Mutational analysis of a minibinder designed against flavodoxin

The target was flavodoxin from Allobaculum, with the sequence: MKSLVAYYSRTGENYFGGDIRTITEGNTEKAAKEIAKLTGADLFEIRQSDPYSDTYMTYIQQAQDDSNAHCRPKIENLPASLDEYDEIWLGFPIYWDTMPMAVFTFIDAYDWNGKIIHPFTTHEGSGLGRVPADLAKEAKGAIITQGLAIHASYVDRSKAQIDHGVKVSSTK

The starting minibinder had the sequence: MTAEDRFFERLGRRQARSMAAYRRLEAAGKTDSPEFKRAKRFLAYFYAVMLGKYLRWKERKAQ

Predicted structure:
């Protein structure tokens, strides 16, 4: 079994328990790296060709506009194929109770029949939101596991949660 | 009308007022004002913490 961690993450202004902080390593990026370390998986960052603003209030509106338009933002360096991977850890912050639209772009690029998807989200209260439902609809034929909902403000203290979630999700 | 309905209706009205204040004060260059800071703080909380709950409540009401 060969595994990939594919993730969407943001630096810049992020919400942290009642305040906005500017960060240089994204919360989802931190979780993705920990999962890759634990599993030996390859890493791929889902990066928009035209990234959203670093400013919190601006990127929230940009993300809303894309969601309402059902936009599929173009992403950089999209792998030509995922055929070598049986298992994908798919990570992102919750946007509008679901996946960022760039994650939909990533999903739409591949055939998911027979692949395992482990979603992991970073959130401040939404948990997984509508992700299981949207993922089932978008990644037809995939086996979608329960996933992990990681509280973004506490990602640095979540290694034990991530370790446990990786172990219980293992198909080995 | 339930207590949940009153809560989310008030939350939605506050979001609308806060967004209007945020945009008005930003355009006026008054981003250091207490009013701007209060609006920004509420909007950040709304979008980070409450948005999913609010959207799910709206869906239930539309049924």
């Amino acid at each position: 079994m060969k595994s990939l961690v594919a993730y969407y993450s943001r630096t810049g202004e992020n919400y942290f328990g009642g305040d906005i902080r500017t960060i240089t390593e994204g919360n989802t990026e931190k979780a993705a790296k920990e999962i890759a370390k634990l599993t030996g998986a390859d890493l791929f960052e889902i990066r928009q060709s035209d990234p959203y603003s670093d400013t919190y209030m601006t990127y929230i509106q940009q993300a809303q506009d894309d969601s309402n338009a059902h936009c599929r933002p173009k992403i950089e360096n999209l792998p030509a194929s995922l055929d070598e991977y049986d298992e994908i850890w798919l990570g992102f912050p919750i946007y509008w109770d679901t996946m960022p639209m760039a994650v939909f772009t990533f999903i739409d690029a591949y055939d998911w029949n027979g692949k395992i998807i482990h979603p992991f989200t970073t959130h401040e209260g939404s948990g997984l939101g509508r992700v299981p439902a949207d993922l089932a609809k978008e990644a037809k034929g995939a086996i979608i596991t329960q996933g992990l909902a990681i509280h973004a403000s506490y990602v640095d203290r979540s290694k034990a949660q991530i370790d446990h979630g990786v172990k219980v999700s293992s198909t080995k | 009308m339930t207590a949940e309905d009153r809560f989310f209706e008030r939350l939605g009205r506050r979001q609308a007022r806060s967004m209007a204040a945020y945009r008005r004060l930003e355009a006026a260059g008054k981003t250091d004002s207490p009013e701007f800071k209060r609006a920004k703080r509420f909007l950040a909380y709304f979008y980070a913490v409450m948005l999913g709950k609010y959207l799910r409540w709206k869906e239930r009401k539309a049924q």

All structures and effects reported here came from computational prediction rather than measurement.

The first step changed the binder's E to K at position 26, L to V at 51 and K to P at 53. With these included, the binder was predicted to outbind the starting design, and it became the current lead. V51, in the second helix, kept leucine's contact with target W96, P53 gave up a faint touch on target G125, and position 26 stayed clear of the target. Elsewhere, binder K40 shifted from target I20 to M57, while binder A48 and V49 lost contact with target E124 and Y15, respectively.

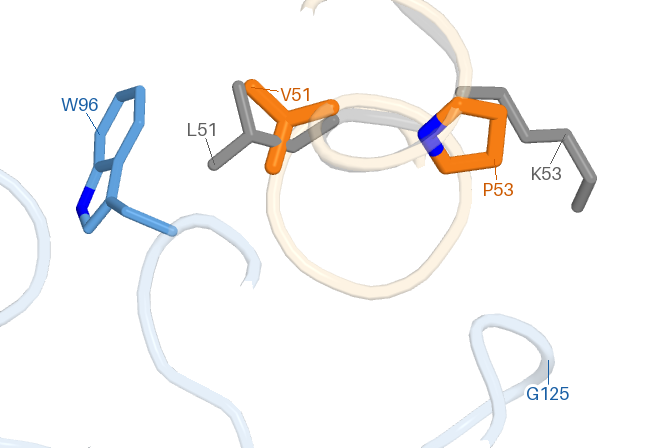
L to V at 51 and K to P at 53 beside W96 and G125, with old side chains gray, new ones orange and target residues blue. Throughout, dashed lines are the polar contacts of just the one model drawn; a bond that most other predictions lack is treated as absent in the text.

After A to E at position 27, K to A at 40 and Y to A at 45, the binder was predicted to bind more loosely than the current lead. A45 settled against target Y15 and position 27 remained outside the interface, but A40 no longer reached target M57, a loss that may have contributed.

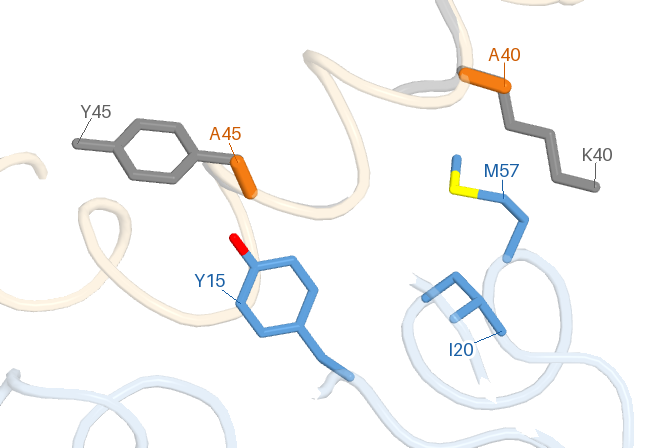
K to A at 40 and Y to A at 45, with target Y15, I20 and M57.

Predicted affinity after A to L at position 48 stood far below that of the current lead. Alanine had rested against target Y15 and made a backbone hydrogen bond to target Y56. The variant could not be placed reliably, suggesting too little room for leucine beside these rings.

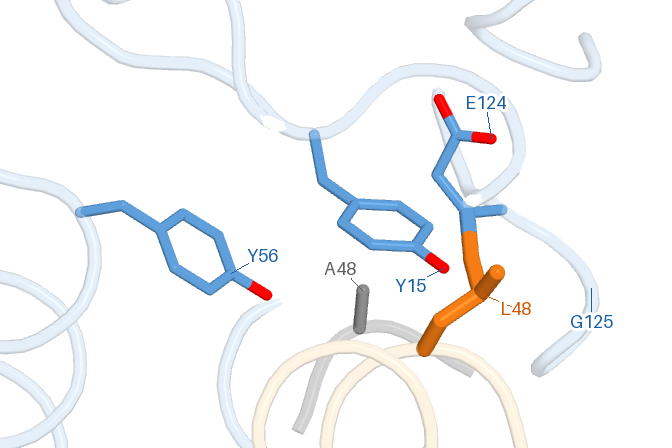
A to L at 48, with target Y15, Y56 and E124.

Modeling suggested that A to S at position 44, G to P at 52 and L to Q at 55 greatly loosened binding. A44 had nestled among target Y15, I20 and Y56, whereas G52 and L55 had only grazed target D97 and W96, respectively. No dependable complex emerged, perhaps because serine added polarity to a hydrophobic site or proline distorted the helix.

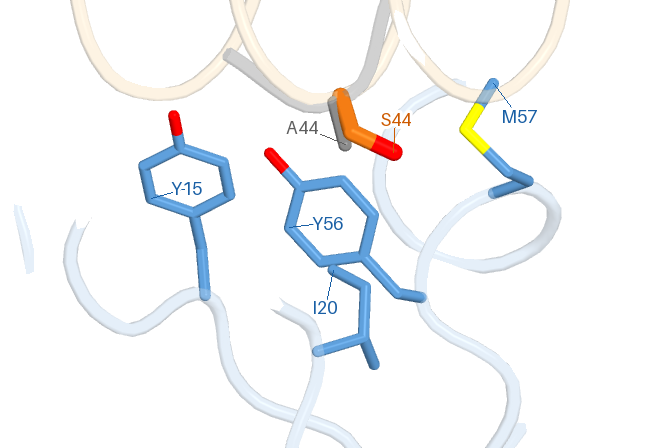
A to S at 44, with target Y15, I20 and Y56.

The sequence containing Y to F at position 22, R to P at 41 and G to Q at 52 was predicted to bind far more loosely. Y22 had contacted target M57, and R41 had formed a salt bridge with target D19. Proline could not supply that charge and tends to break helices, though the uncertain structure left the cause open.

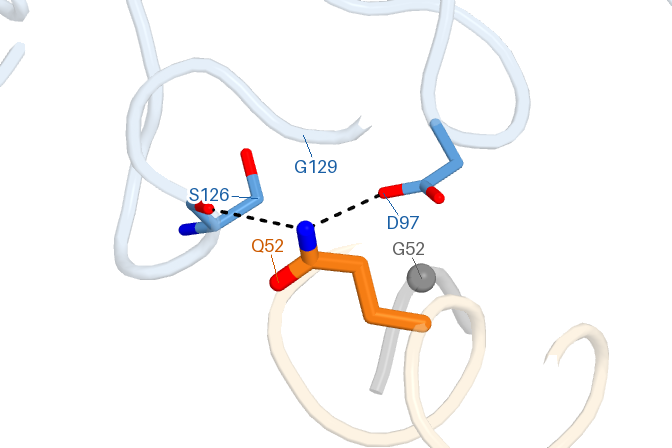
G to Q at 52, with target D97, S126 and G129.

With R to L at position 41, A to S at 44 and G to H at 52 included, the binder was expected to fall far short of the current lead. Its placement was again unresolved. This step removed the charge facing target D19 and put a hydroxyl where alanine had met target I20. Like the previous two, it also replaced G52, hinting at limited space there.

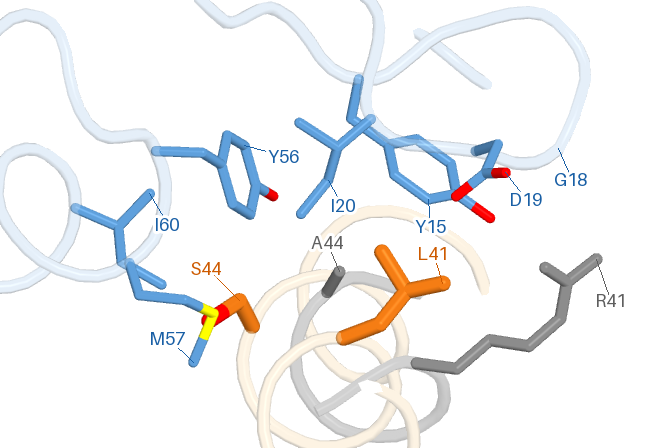
A to S at 44 and R to L at 41, overlaid on the earlier pose near target Y15, D19, I20 and Y56.

After Y to F at position 22, K to V at 40 and L to T at 55, predicted binding was weaker. F22 and V40 both retained contact with target M57, and binder Y45 engaged target Y15. T55, however, lost leucine's light touch on target W96, possibly because threonine is shorter and more polar.

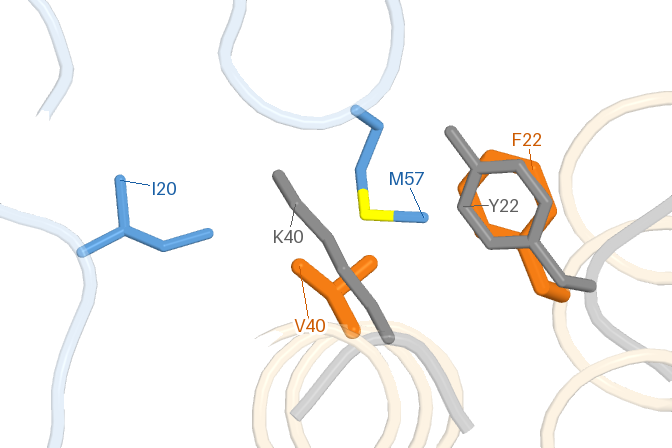
K to V at 40 and Y to F at 22, with target I20 and M57.

Computed affinity after R to M at position 56 lay far below that of the current lead. Arginine had formed a salt bridge with target D97, which neutral methionine merely brushed. As the only mutation in this step, it pointed to the charge pair as a major support of the interface.

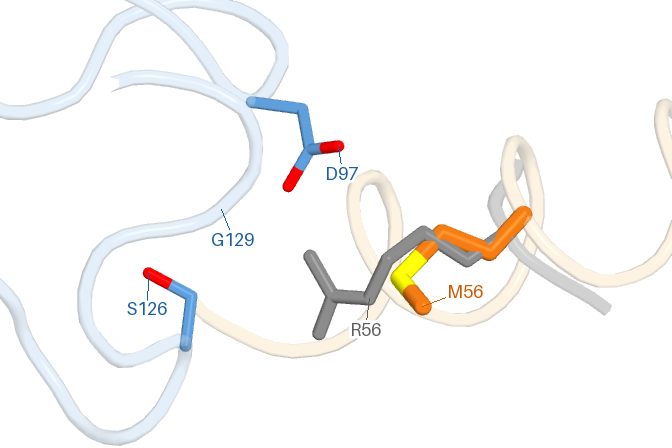
R to M at 56, with target D97, S126 and G129.

The modeled complex suggested that V to L at position 51 loosened binding. Both residues lay against target W96, so the contacts did not explain the difference. This reversal nevertheless isolated one mutation from the first step, and implied that compact valine fitted the indole ring better.

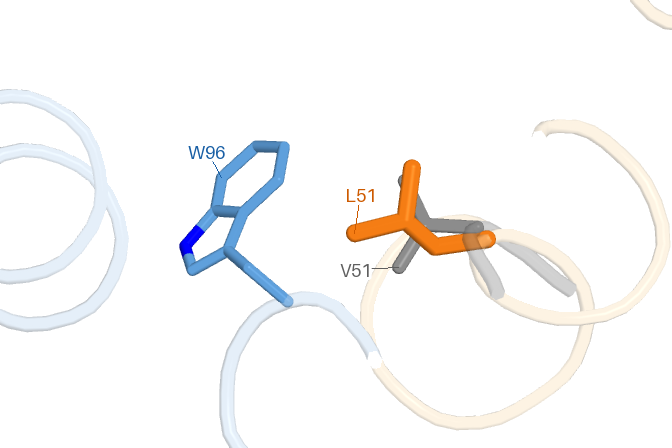
V to L at 51, with target W96.

The sequence containing K to F at position 40, Y to L at 47 and R to N at 56 was computed to bind much more weakly. K40 had met target M57, Y47 had spanned target I60 and W96, and R56 had paired with target D97. No trustworthy arrangement was found, and losing that salt bridge may alone have accounted for much of the decline.

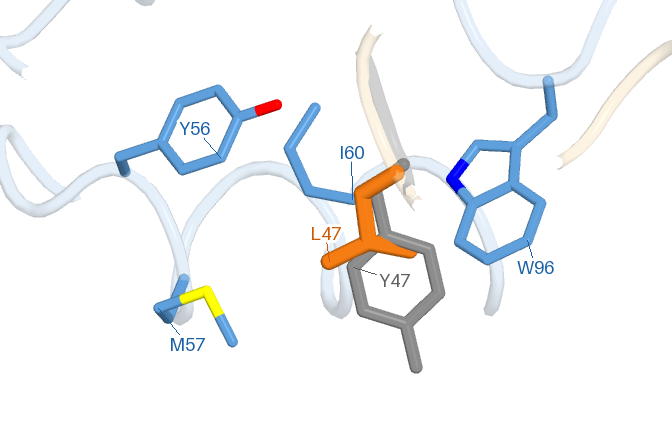
Y to L at 47, with target Y56, M57, I60 and W96.

With F to R at position 7 included, the binder was predicted to outbind the current lead, and the mutation was carried forward. Neither residue, in the first helix, made steady contact with the target, so the interface offered no explanation.

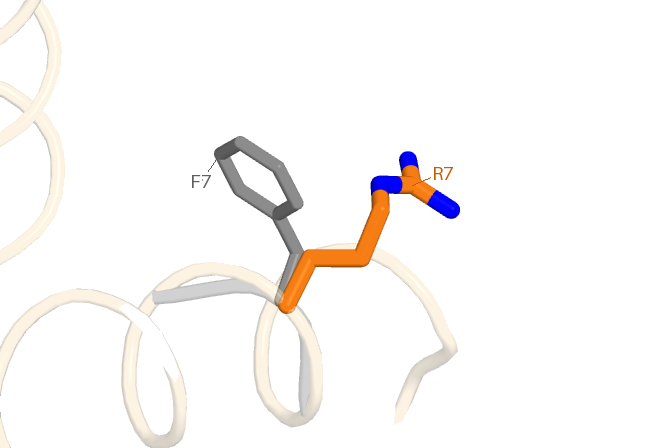
F to R at 7, with no target residue near enough to draw.

After L to W at position 55, the binder was expected to bind less tightly. Leucine had skimmed target W96 and D97, whereas tryptophan pressed against W96. Fuller contact thus brought no predicted benefit, for reasons that remained unclear.

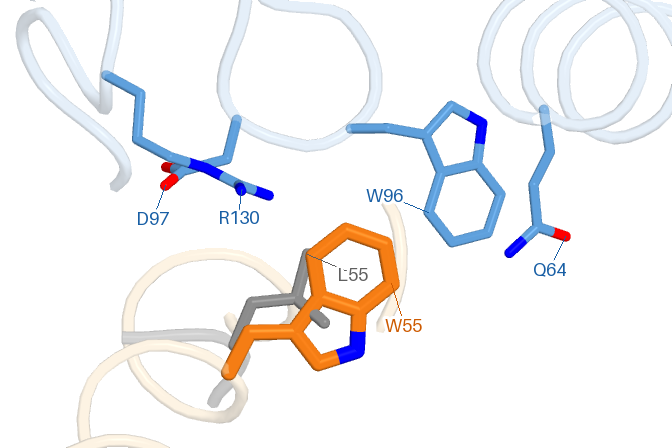
L to W at 55, with target Q64, W96, D97 and R130.

Predicted affinity after F to Y at position 36, M to E at 50 and A to N at 62 stood above that of the current lead, and all three were retained. None of these second-helix positions held a steady target contact before or after, but binder L55 now rested on target W96. The benefit was presumably indirect and could not be assigned to one mutation.

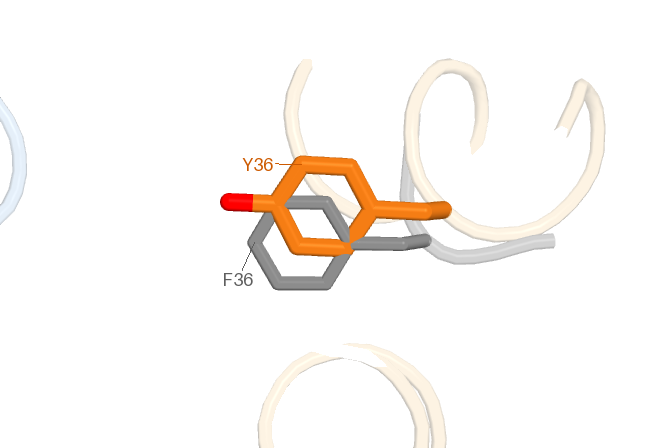
F to Y at 36, with no target residue near enough to draw.

Modeling indicated that Y to N at position 22, Y to V at 45 and L to M at 55 sharply loosened binding. Y22 and L55 had contacted target M57 and W96, respectively, and Y45 had grazed target Y15. The variant had no reliable position, and small, polar asparagine may have been a poor substitute for a ring against methionine.

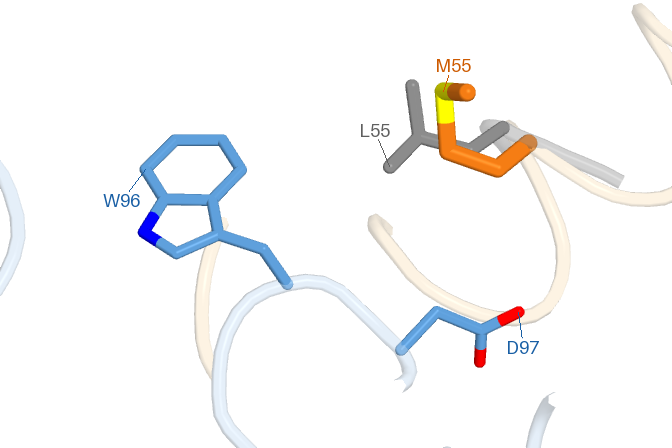
L to M at 55, overlaid on the earlier pose near target W96 and D97.

The sequence containing Y to F at position 22, V to L at 49 and L to V at 55 was expected to bind far more loosely. The original residues had met target M57, E124 and W96, respectively, and the new contacts could not be established. All three replacements were hydrophobic, suggesting that shape also mattered.

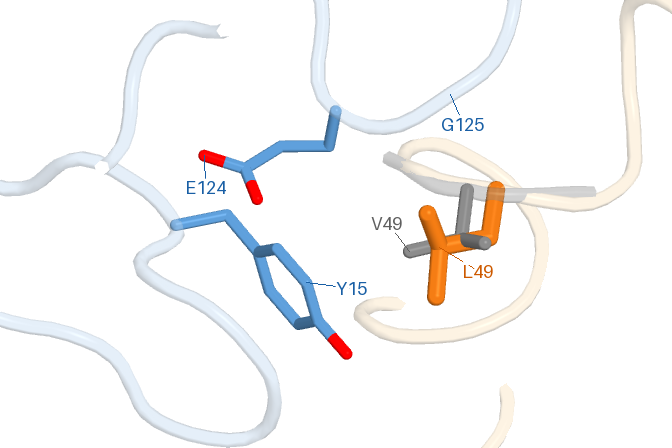
V to L at 49, with target Y15, E124 and G125.

With Y to F at position 22, A to S at 48 and P to M at 53 included, the binder was predicted to underperform the current lead. F22 still met target M57, while S48 kept target Y15 and added contact with target E124 and hydrogen bonds to target Y56. Binder R41 and V49 also gained contacts. M53, however, scarcely reached target G125, against which proline had by now settled. That loss, or the cost of burying a hydroxyl, may have outweighed the gains.

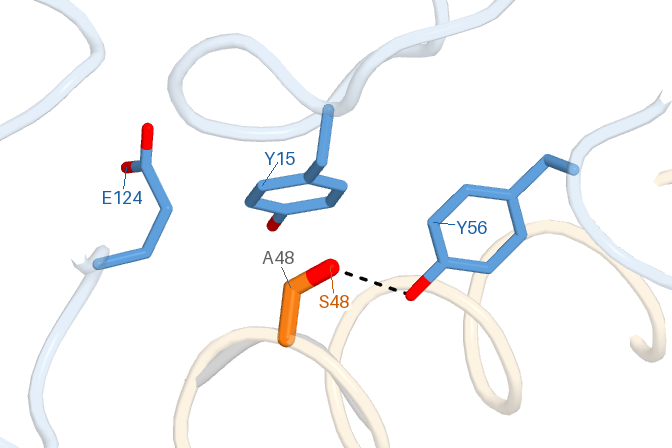
A to S at 48, with target Y15, Y56 and E124.

Modeled affinity after A to I at position 44, A to N at 48 and L to I at 55 fell far below that of the current lead. Both alanines had sat against target Y15, and L55 against target W96. No credible complex was obtained, consistent with larger side chains crowding the alanine sites.

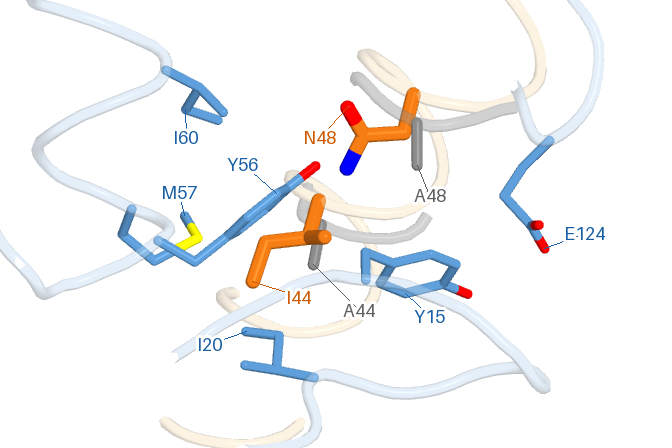
A to I at 44 and A to N at 48, overlaid on the earlier pose near target Y15, I20 and Y56.

The modeled complex suggested that Y to V at position 45, V to S at 51 and E to I at 59 greatly weakened binding. V45 still grazed target Y15, although binder A44 lost contact with that ring. S51 offered target W96 a polar partner, and I59 could not sustain the salt bridge with target R130. Either change could have contributed.

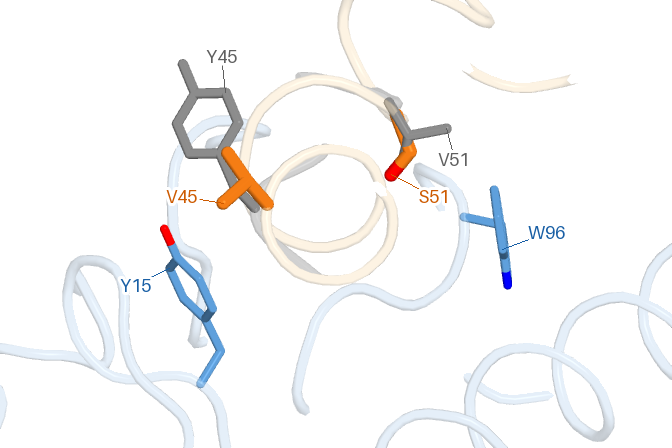
V to S at 51 and Y to V at 45, with target Y15 and W96.

The best design carried R7, K26, Y36, E50, V51, P53 and N62, and was predicted to bind far better than the start, with a confidently modeled interface. Its sequence was: MTAEDRRFERLGRRQARSMAAYRRLKAAGKTDSPEYKRAKRFLAYFYAVEVGPYLRWKERKNQ

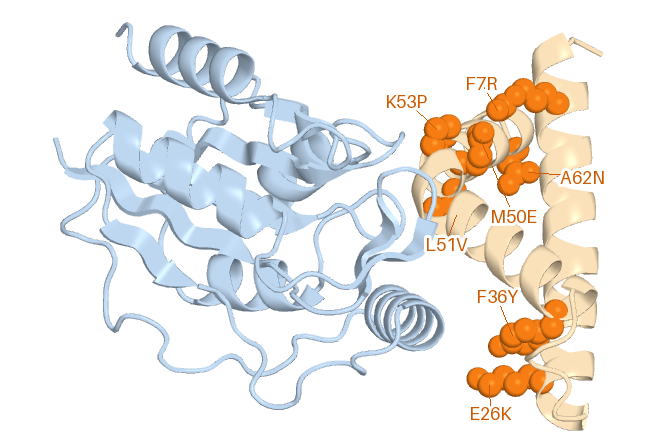
The final complex, with the target pale blue, the binder pale orange and side chains differing from the start as orange spheres.

Overall, the predictions favored an interface carried by the binder's second helix. Single mutations gave the clearest support for small alanine at 48 against target Y15, compact valine at 51 and leucine over tryptophan at 55 against target W96, and positively charged arginine at 56 opposite target D97. Arginine at 7 also helped, without steady target contact.

Combined mutations more tentatively favored alanine at 44 among target Y15, I20 and Y56, tyrosine at 22 and lysine at 40 against target M57, and tyrosine at 47 across target I60 and W96. The same held for binder V49 and P53 beside target E124 and G125, and for binder R41 and E59 as charged partners of target D19 and R130. The predictions disfavored bulk at 48 and loss of the charge at 56 and, less certainly, enlarging residues 44 or 52 or breaking the other salt bridges.